# Designing a minibinder against MOTHER of FT and TFL1 homolog 2

The starting design is a 66-residue minibinder whose two helices and connecting loop lie against a loop-rich face of the target, Protein MOTHER of FT and TFL1 homolog 2 from Magnoliopsida. All structures and binding outcomes here are computational estimates, and none has been measured.

Target sequence: MARFVDPLVVGRVIGEVVDLFVPSISMTAAYGDRDISNGCLVRPSAADYPPLVRISGRRNDLYTLIMTDPDAPSPSDPSMREFLHWIVVNIPGGTDASKGEEMVEYMGPRPTVGIHRYVLVLYEQKARFVDGALMPPADRPNFNTRAFAAYHQLGLPTAVVHFNSQREPANRRR

Starting binder: MSEEERREAIRIVEEAYDKVYEAFEKVAEAYDKVPLNGEIALKLFDILQKLSDAMYALDEVLDMLE

Here is the predicted structure of the unmutated complex.
């Protein structure tokens, strides 16, 4: 482990999106047959629909999944950081995100300028979220993952994965 | 600039954009083949960023032309 370079540190996901954490849950994400590893590239057209996000853990433990883009509208001037793409709550451990409840509908990557990071963050919940306990964000721009986690007492992440995406030629139209 | 010249410039710049995107795809293919936590991946990603910048600049030229 000496000289292991954490891709979440190199990709600046730790620092810009989440604080340093100790991974405690296995999380895998895939768009179709494309398994996501930290820093990999995914075409926007391959990410139109929600990824399959499988998590470990016990069936009685519940998890919150958040997807954000810290690079919107561009990595050199990310004035909308973070742009919120997805929130799923009450995901049972040992299952996948489709077994949870979508608080914020999935919006696929639509990078306009530059290569954007897309960060999937998993939190363990202390209790089930019920209707009156949730504060859904008002808008997608300027979402703050840390603030959301603090407000809902989610603590530090239990898993994080990210990928990169670049605008495709078909998406450069006005 | 004549209208004919403008249309020809658009065609040429669109072709250049597509060639840069083809290069981006090839570099991305190489990027997928190397350990993403290594020095080679860092170099390839820097190249991907430069190709992305070139595509954006070409797109700006297309906007200026029509």
């Amino acid at each position: 482990m000496a000289r292991f370079v954490d891709p979440l540190v190199v990709g600046r996901v730790i620092g810009e999106v989440v604080d340093l954490f100790v991974p405690s849950i296995s999380m895998t994400a895939a768009y179709g047959d494309r398994d996501i590893s930290n820093g990999c590239l995914v075409r926007p057209s391959a990410a139109d629909y929600p990824p399959l996000v499988r998590i470990s853990g016990r069936r009685n433990d519940l998890y919150t999944l958040i997807m954000t883009d810290p690079d919107a509208p561009s990595p050199s001037d990310p004035s909308m950081r973070e742009f919120l793409h997805w929130i799923v709550v009450n995901i049972p451990g040992g299952t996948d995100a489709s077994k949870g409840e979508e608080m914020v509908e999935y919006m696929g990557p639509r990078p306009t300028v530059g290569i954007h990071r897309y960060v999937l963050v998993l939190y363990e919940q202390k209790a089930r979220f019920v209707d009156g306990a949730l504060m859904p964000p008002a808008d997608r721009p300027n979402f703050n993952t840390r603030a959301f986690a603090a407000y809902h007492q989610l603590g530090l992440p239990t898993a994080v994965v990210h990928f990169n995406s670049q605008r495709e030629p078909a998406n450069r139209r006005r | 600039m004549s209208e004919e010249e403008r249309r020809e410039a658009i065609r040429i710049v669109e072709e250049a954009y597509d060639k840069v995107y083809e290069a981006f795809e090839k570099v991305a293919e190489a990027y997928d083949k190397v350990p993403l936590n290594g020095e080679i991946a860092l170099k390839l990603f820097d190249i991907l960023q430069k190709l992305s910048d070139a595509m954006y600049a070409l797109d700006e030229v297309l906007d200026m032309l029509e």

On the binder's helix 1, Y17 and Y21 rest on target P169, F24 meets target I115 and Q166, and E25 and D32 pair with target R43 and R34. Binder Y31 and L36 cover the target's G39–L41 stretch. Helix 2 runs past target V113, I115 and N164 toward R167 and R172.

Each design mutates the running best, initially this binder, and is compared with it.

## Design 1

Problem: On helix 1, E14 grazes target R172 and A28 grazes target L41. Y31 packs against target G39 and L41 and hydrogen-bonds to the G39 backbone. What does E14→R + A28→Y + Y31→L do?

Solution: It is predicted to weaken binding greatly, leaving no reliable pose, and is dropped. Charge repulsion, crowding and a lost hydrogen bond are all plausible causes.

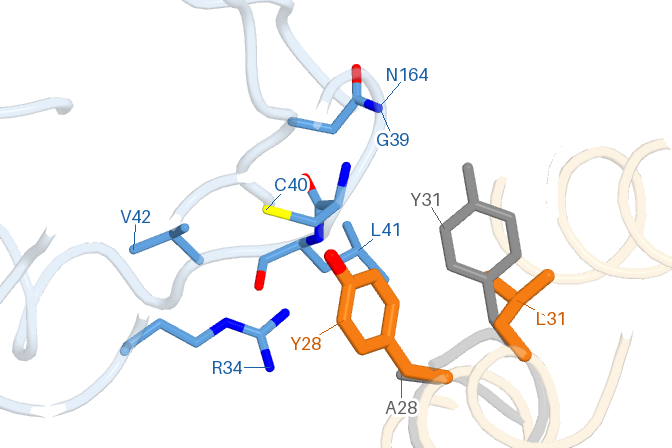
Y31→L and A28→Y are overlaid on the earlier pose near target G39, C40 and L41, with old side chains gray, new ones orange and target residues blue. Only one of the repeated predictions is pictured each time, with dashes for its possible hydrogen bonds; a bond that most other predictions lack is treated as absent in the text.

## Design 2

Problem: Binder E14 only brushes target R172. What follows from shortening it with E14→D?

Solution: Predicted binding is about unchanged, so the starting design stays. D14 forms a salt bridge with R172, but that brings no clear benefit here.

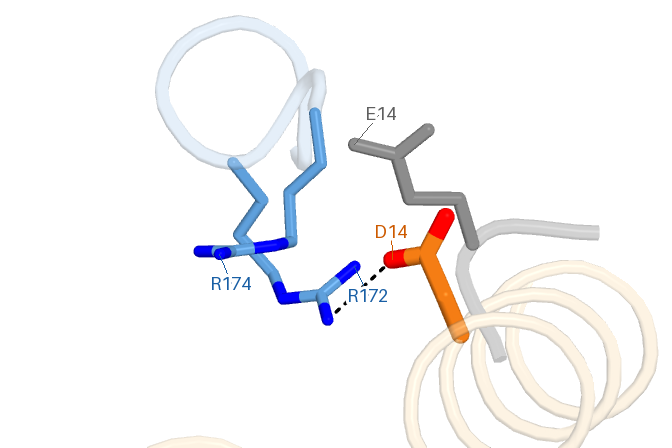
E14→D is shown with target R172 and R174.

## Design 3

Problem: Binder Y31 holds the target's G39 region, loop residue N37 grazes target F4 and V5, and M55 on helix 2 rests on target Q166. How does Y31→I + N37→F + M55→S fare?

Solution: The result is a large predicted loss, and the design is set aside. No dependable pose emerges, so contacts cannot apportion the blame.

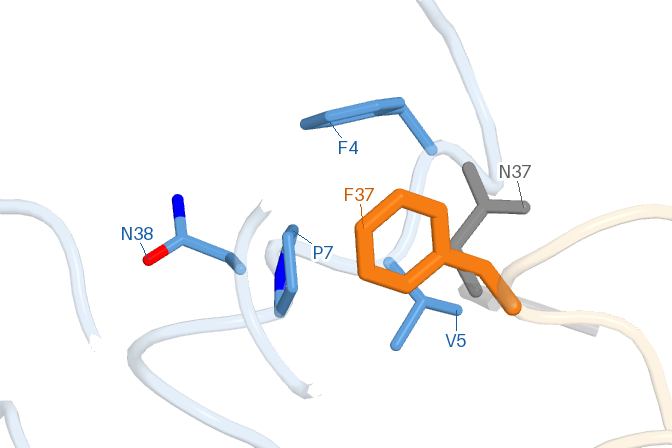
N37→F is overlaid on the earlier pose beside target F4, V5 and P7.

## Design 4

Problem: Y17 on helix 1 lies against target P169 and R172. What happens with Y17→M, which trades the ring for a flexible chain?

Solution: The mutation is predicted to be tolerated, with no clear gain, and is not kept. M17 makes no lasting target contact, suggesting that this ring contributes little.

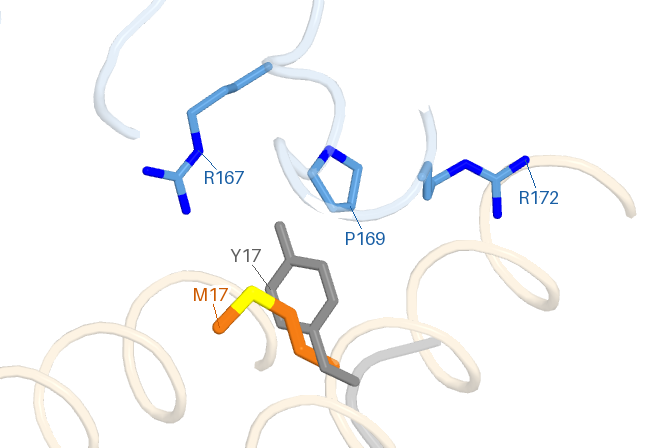
Y17→M appears beside target R167, P169 and R172.

## Design 5

Problem: D18 on helix 1 has no steady contact with the target. What is the effect of D18→L?

Solution: It is predicted to strengthen binding and becomes the running best. L18 joins binder Y17 and Y21 against target P169. Proline's nonpolar ring probably suits leucine better than a charged carboxylate.

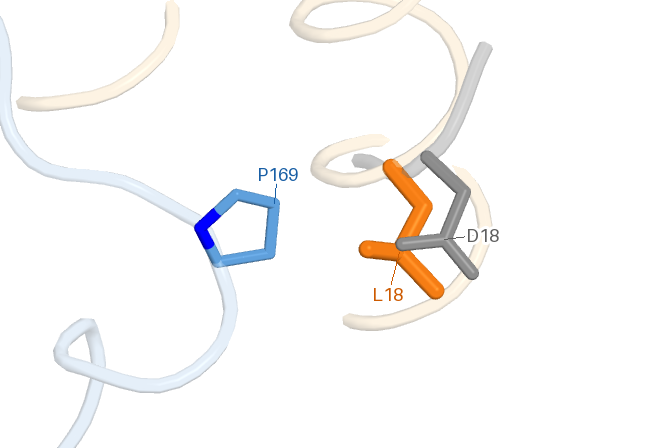
D18→L is drawn with target P169.

## Design 6

Problem: Binder Y31 packs against target G39 and L41 and hydrogen-bonds to the G39 backbone. What does Y31→I do alone?

Solution: It is expected to hurt badly and is discarded, with no convincing pose. Isoleucine offers neither a flat ring nor a hydroxyl, so hydrophobicity alone seems insufficient. This mutation could by itself explain design 3.

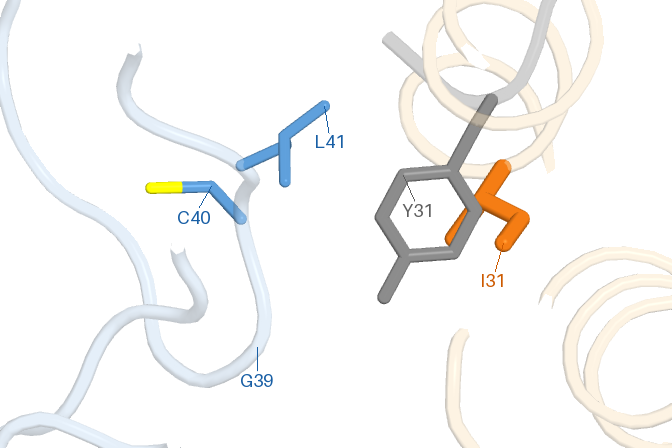
Y31→I is shown against target G39, C40 and L41.

## Design 7

Problem: Binder Y17 touches target P169 and R172, loop residue L36 covers target C40, and F45 on helix 2 meets target I115 and N164. How does Y17→F + L36→A + F45→Y compare?

Solution: It scores far below the running best, which stays, and its pose is uncertain. Since position 17 tolerated methionine, suspicion leans toward the shrunken side chain at 36 or the added hydroxyl at 45, though neither is isolated.

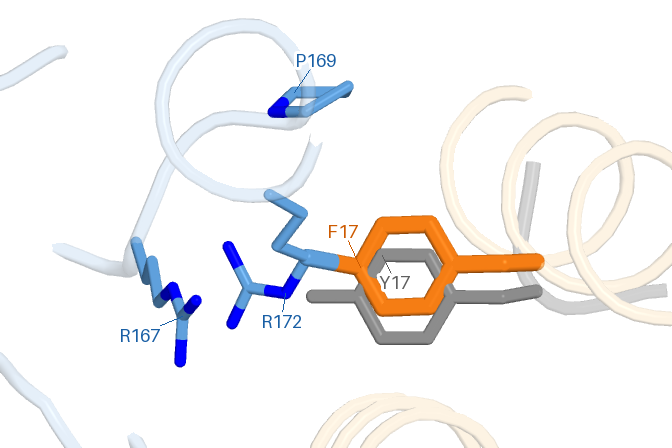
Y17→F is drawn near target R167, P169 and R172.

## Design 8

Problem: In the running best, Y21 on helix 1 packs against target E168 and P169. What comes of Y21→I?

Solution: The mutation is predicted to be severely damaging and is dropped. I21 still touches P169 but misses E168. Binder L18 loses P169, F24 loses target I115, and M55 moves from target Q166 to P169. New contacts from binder Y17 to the target's A170 backbone and Y56 to target R167 do not compensate. The broad ring may set how both helices sit.

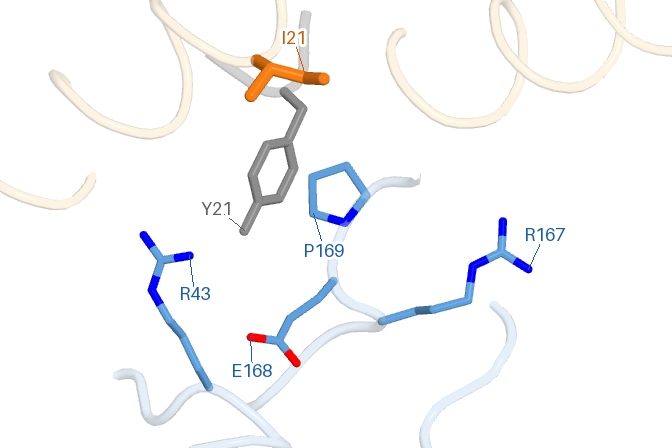
Y21→I appears with target R43, R167, E168 and P169.

## Design 9

Problem: Binder Y31 meets target G39 and L41, while on helix 2, Y56 rests on target V113 and L62 grazes target R172. What does Y31→N + Y56→V + L62→Y do?

Solution: It is predicted to weaken binding and is not kept. V56 and Y62 retain similar contacts, but N31 has no steady partner and binder L36 leaves target C40. Binder F24 and N37 pick up target L41 and P7. Losing Y31 is a likely cause, though the other mutations may contribute.

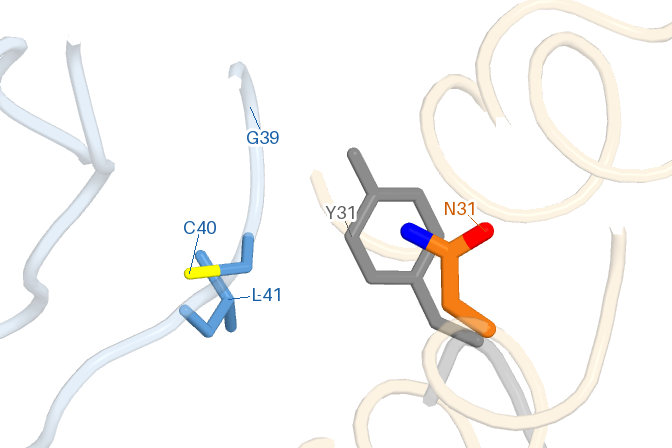
Y31→N is shown beside target G39, C40 and L41.

## Design 10

Problem: With L18 in place, binder E14 both packs against target R172 and forms a salt bridge with it. What does E14→D do in this setting?

Solution: It is predicted to be advantageous and becomes the running best. D14 keeps the salt bridge. On helix 2, D59 gains a salt bridge and a backbone hydrogen bond to target R174, and L62 packs against that arginine. The shorter acid may let the target's tail settle against the binder. Comparison with design 2 suggests that a mutation's value depends on its neighbors.

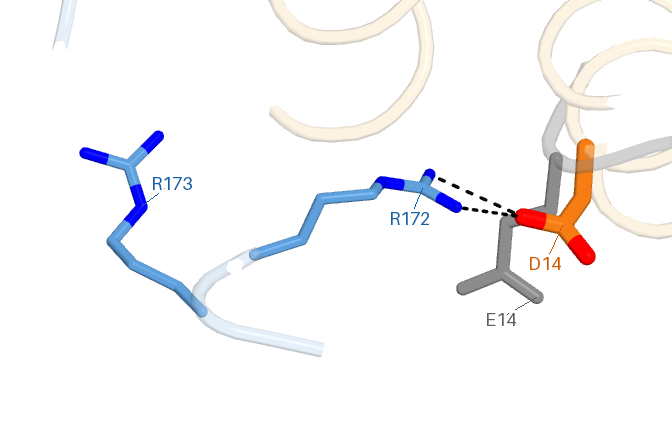
E14→D is drawn with target R172 and R173.

## Design 11

Problem: Binder loop residue N37 now rests on target F4. What happens when N37→G removes its side chain?

Solution: The design scores about level with the running best, which stays. G37 makes a backbone-to-backbone hydrogen bond with target V5, perhaps offsetting the lost packing.

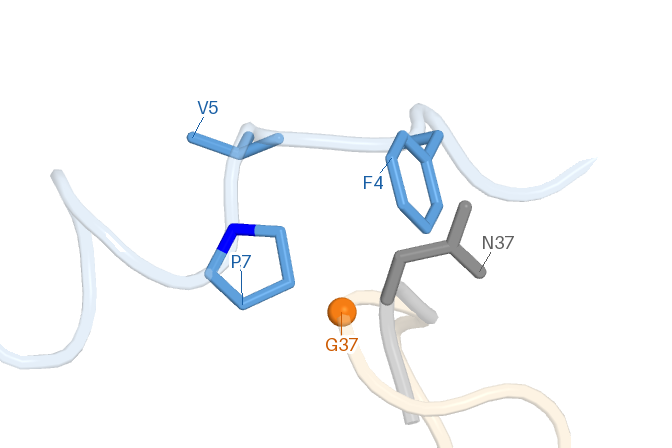
N37→G appears near target F4, V5 and P7.

## Design 12

Problem: Binder L36 covers target C40. On helix 2, S52 touches target I115 and hydrogen-bonds to target Q166, while D63 pairs with target R173 and R174. How does L36→G + S52→Q + D63→Y fare?

Solution: It is predicted to weaken binding sharply, yields no trustworthy pose, and is discarded. Lost loop packing, crowding at 52 and lost charge pairing could each be responsible.

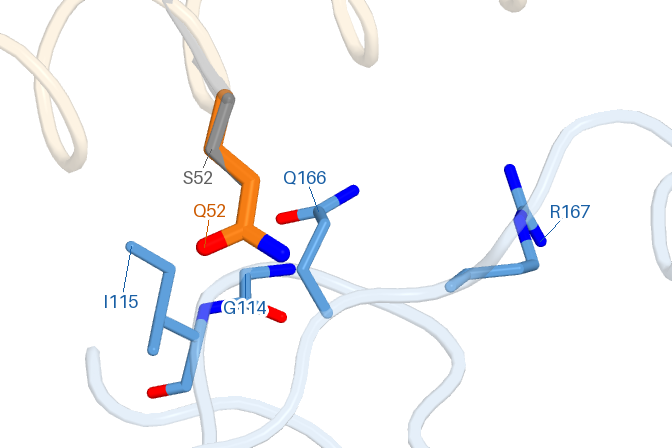
S52→Q is overlaid on the earlier pose among target G114, I115, Q166 and R167.

## Design 13

Problem: D59 on helix 2 forms salt bridges with target R167, R172 and R174, plus a backbone hydrogen bond to R174. What does the longer acid of D59→E do?

Solution: It is expected to hurt, so D59 stays. E59 pairs only with R167, and binder D63 also loses R174. The extra methylene probably misplaces the carboxylate within this arginine cluster.

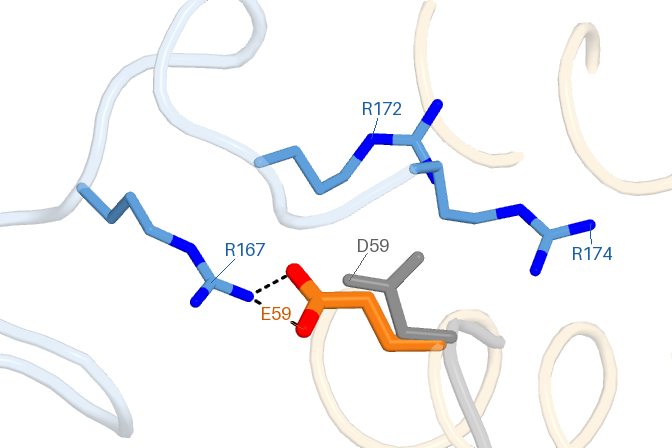
D59→E is shown with target R167, R172 and R174.

## Design 14

Problem: Binder L36 touches target C40, Q49 on helix 2 grazes target I115, and Y56 rests on target V113. What results from L36→I + Q49→R + Y56→N?

Solution: The combination is predicted to be tolerated without improvement and is not adopted. I36 shifts to target G39, R49 remains peripheral, N56 still meets V113, and binder N37 gains target P7. Position 56 apparently does not need a ring.

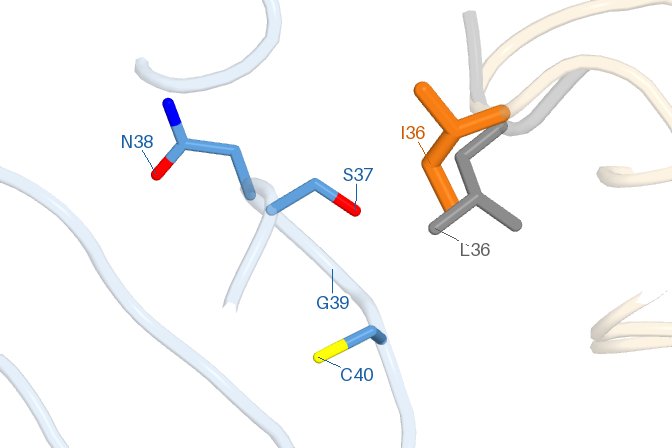
L36→I is drawn beside target S37, N38, G39 and C40.

## Design 15

Problem: Binder M55 packs against target Q166, Y56 against target V113, and the terminal E66 pairs with target R174. What does M55→E + Y56→D + E66→Q do?

Solution: The outcome is a predicted loss, leaving the running best unchanged. E55 hydrogen-bonds to Q166, D56 keeps V113 and bonds to the target's G114 backbone, and binder N37 gains target P7. However, Q66 loses R174, binder D59 loses its backbone bond to R174, and Y21 leaves target E168. The new hydrogen bonds seem not to repay these losses.

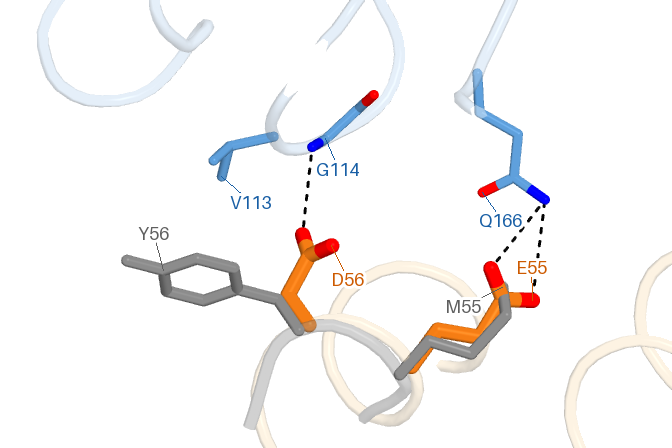
Y56→D and M55→E appear with target V113, G114 and Q166.

## Design 16

Problem: On helix 2, L42 grazes target V10, L51 has no steady target contact, and Y56 rests on target V113. How does L42→I + L51→H + Y56→D compare?

Solution: It gives a predicted gain and becomes the running best. D56 keeps V113 and hydrogen-bonds to the target's G114 backbone, while I42 and H51 make no lasting target contact. Target L41 now meets binder F24 instead of Y31. The new bond may help, but it also appeared in design 15, so D56 cannot take sole credit.

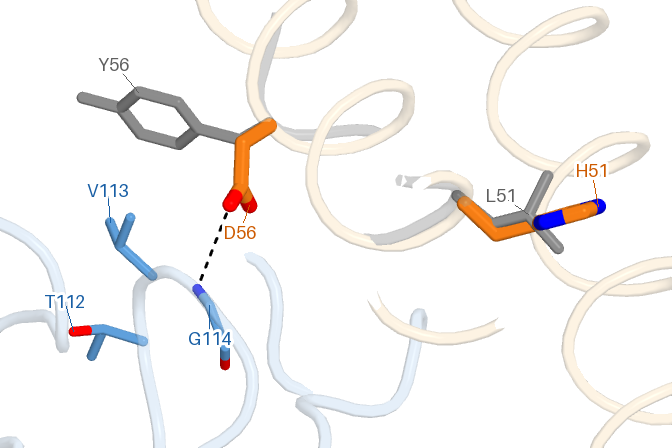
Y56→D and L51→H are shown with target T112, V113 and G114.

## Design 17

Problem: Binder L18 packs against target P169. What happens when L18→D restores the original residue?

Solution: The design scores below the running best, so L18 stays. D18 forms a salt bridge with target R172 but gives up P169. Together with design 5, this suggests that nonpolar packing is worth more here than another charge pair.

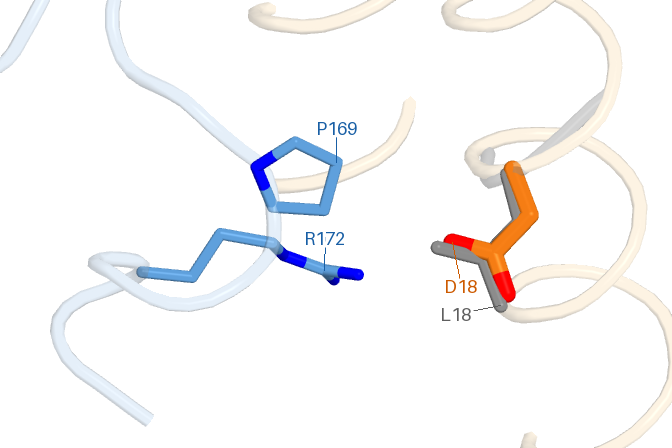
L18→D is drawn near target P169 and R172.

## Design 18

Problem: Binder Y21 lies against target E168 and P169. What does Y21→K do, putting a positive charge near that glutamate?

Solution: It is predicted to be highly damaging, gives no reliable pose, and is dropped. Like isoleucine, lysine lacks the broad ring that seems to seat this part of the interface.

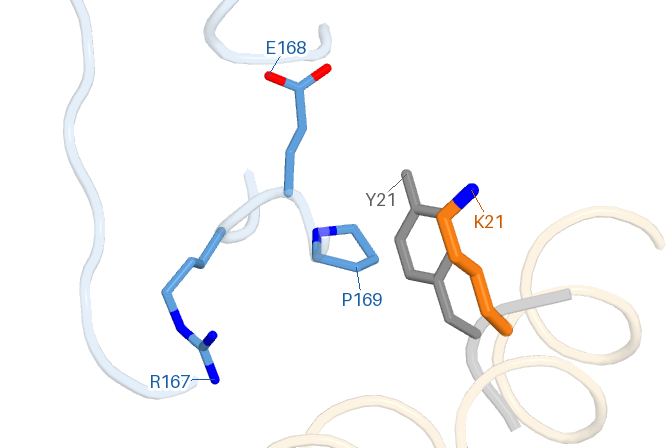
Y21→K appears beside target R167, E168 and P169.

## What this target wants from a binder

The best overall is design 16, carrying E14→D + D18→L + L42→I + L51→H + Y56→D. It has a confidently modelled interface and a large predicted gain over the start.

Final binder: MSEEERREAIRIVDEAYLKVYEAFEKVAEAYDKVPLNGEIAIKLFDILQKHSDAMDALDEVLDMLE

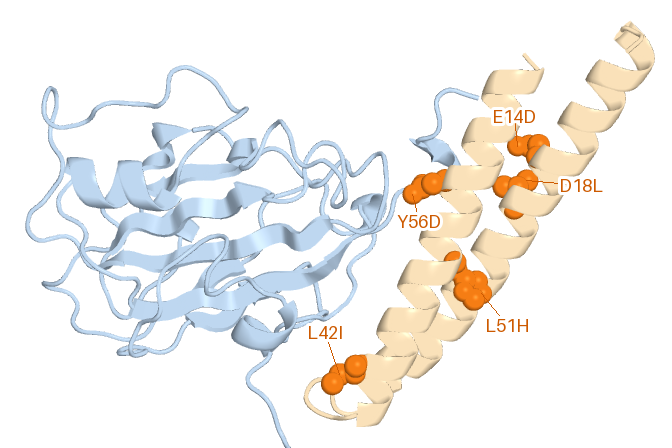
The final complex shows the target in pale blue, the binder in pale orange, and side chains that differ from the start as orange spheres.

The predictions favor tyrosines at binder positions 21 and 31, the first against target E168 and P169, the second against target G39 and its backbone. They also favor leucine over aspartate at 18, beside P169.

The target's arginine-rich tail is best met by well-placed acids: aspartate at 14 for R172, once L18 is present, and aspartate at 59 for R167 and R174. Binder D63 and E66 also pair with R174. At 56, aspartate can reach the target's G114 backbone, though its benefit is not isolated.

Binder F24, L36, F45 and M55 supply further packing, S52 hydrogen-bonds to target Q166, and E25 and D32 pair with target R43 and R34. None was mutated alone, so their individual importance is uncertain. Positions 17 and 37 appear more forgiving.

The predictions argue against replacing the ring at 21 or 31, lengthening the acid at 59, or trading the packing at 18 for a salt bridge.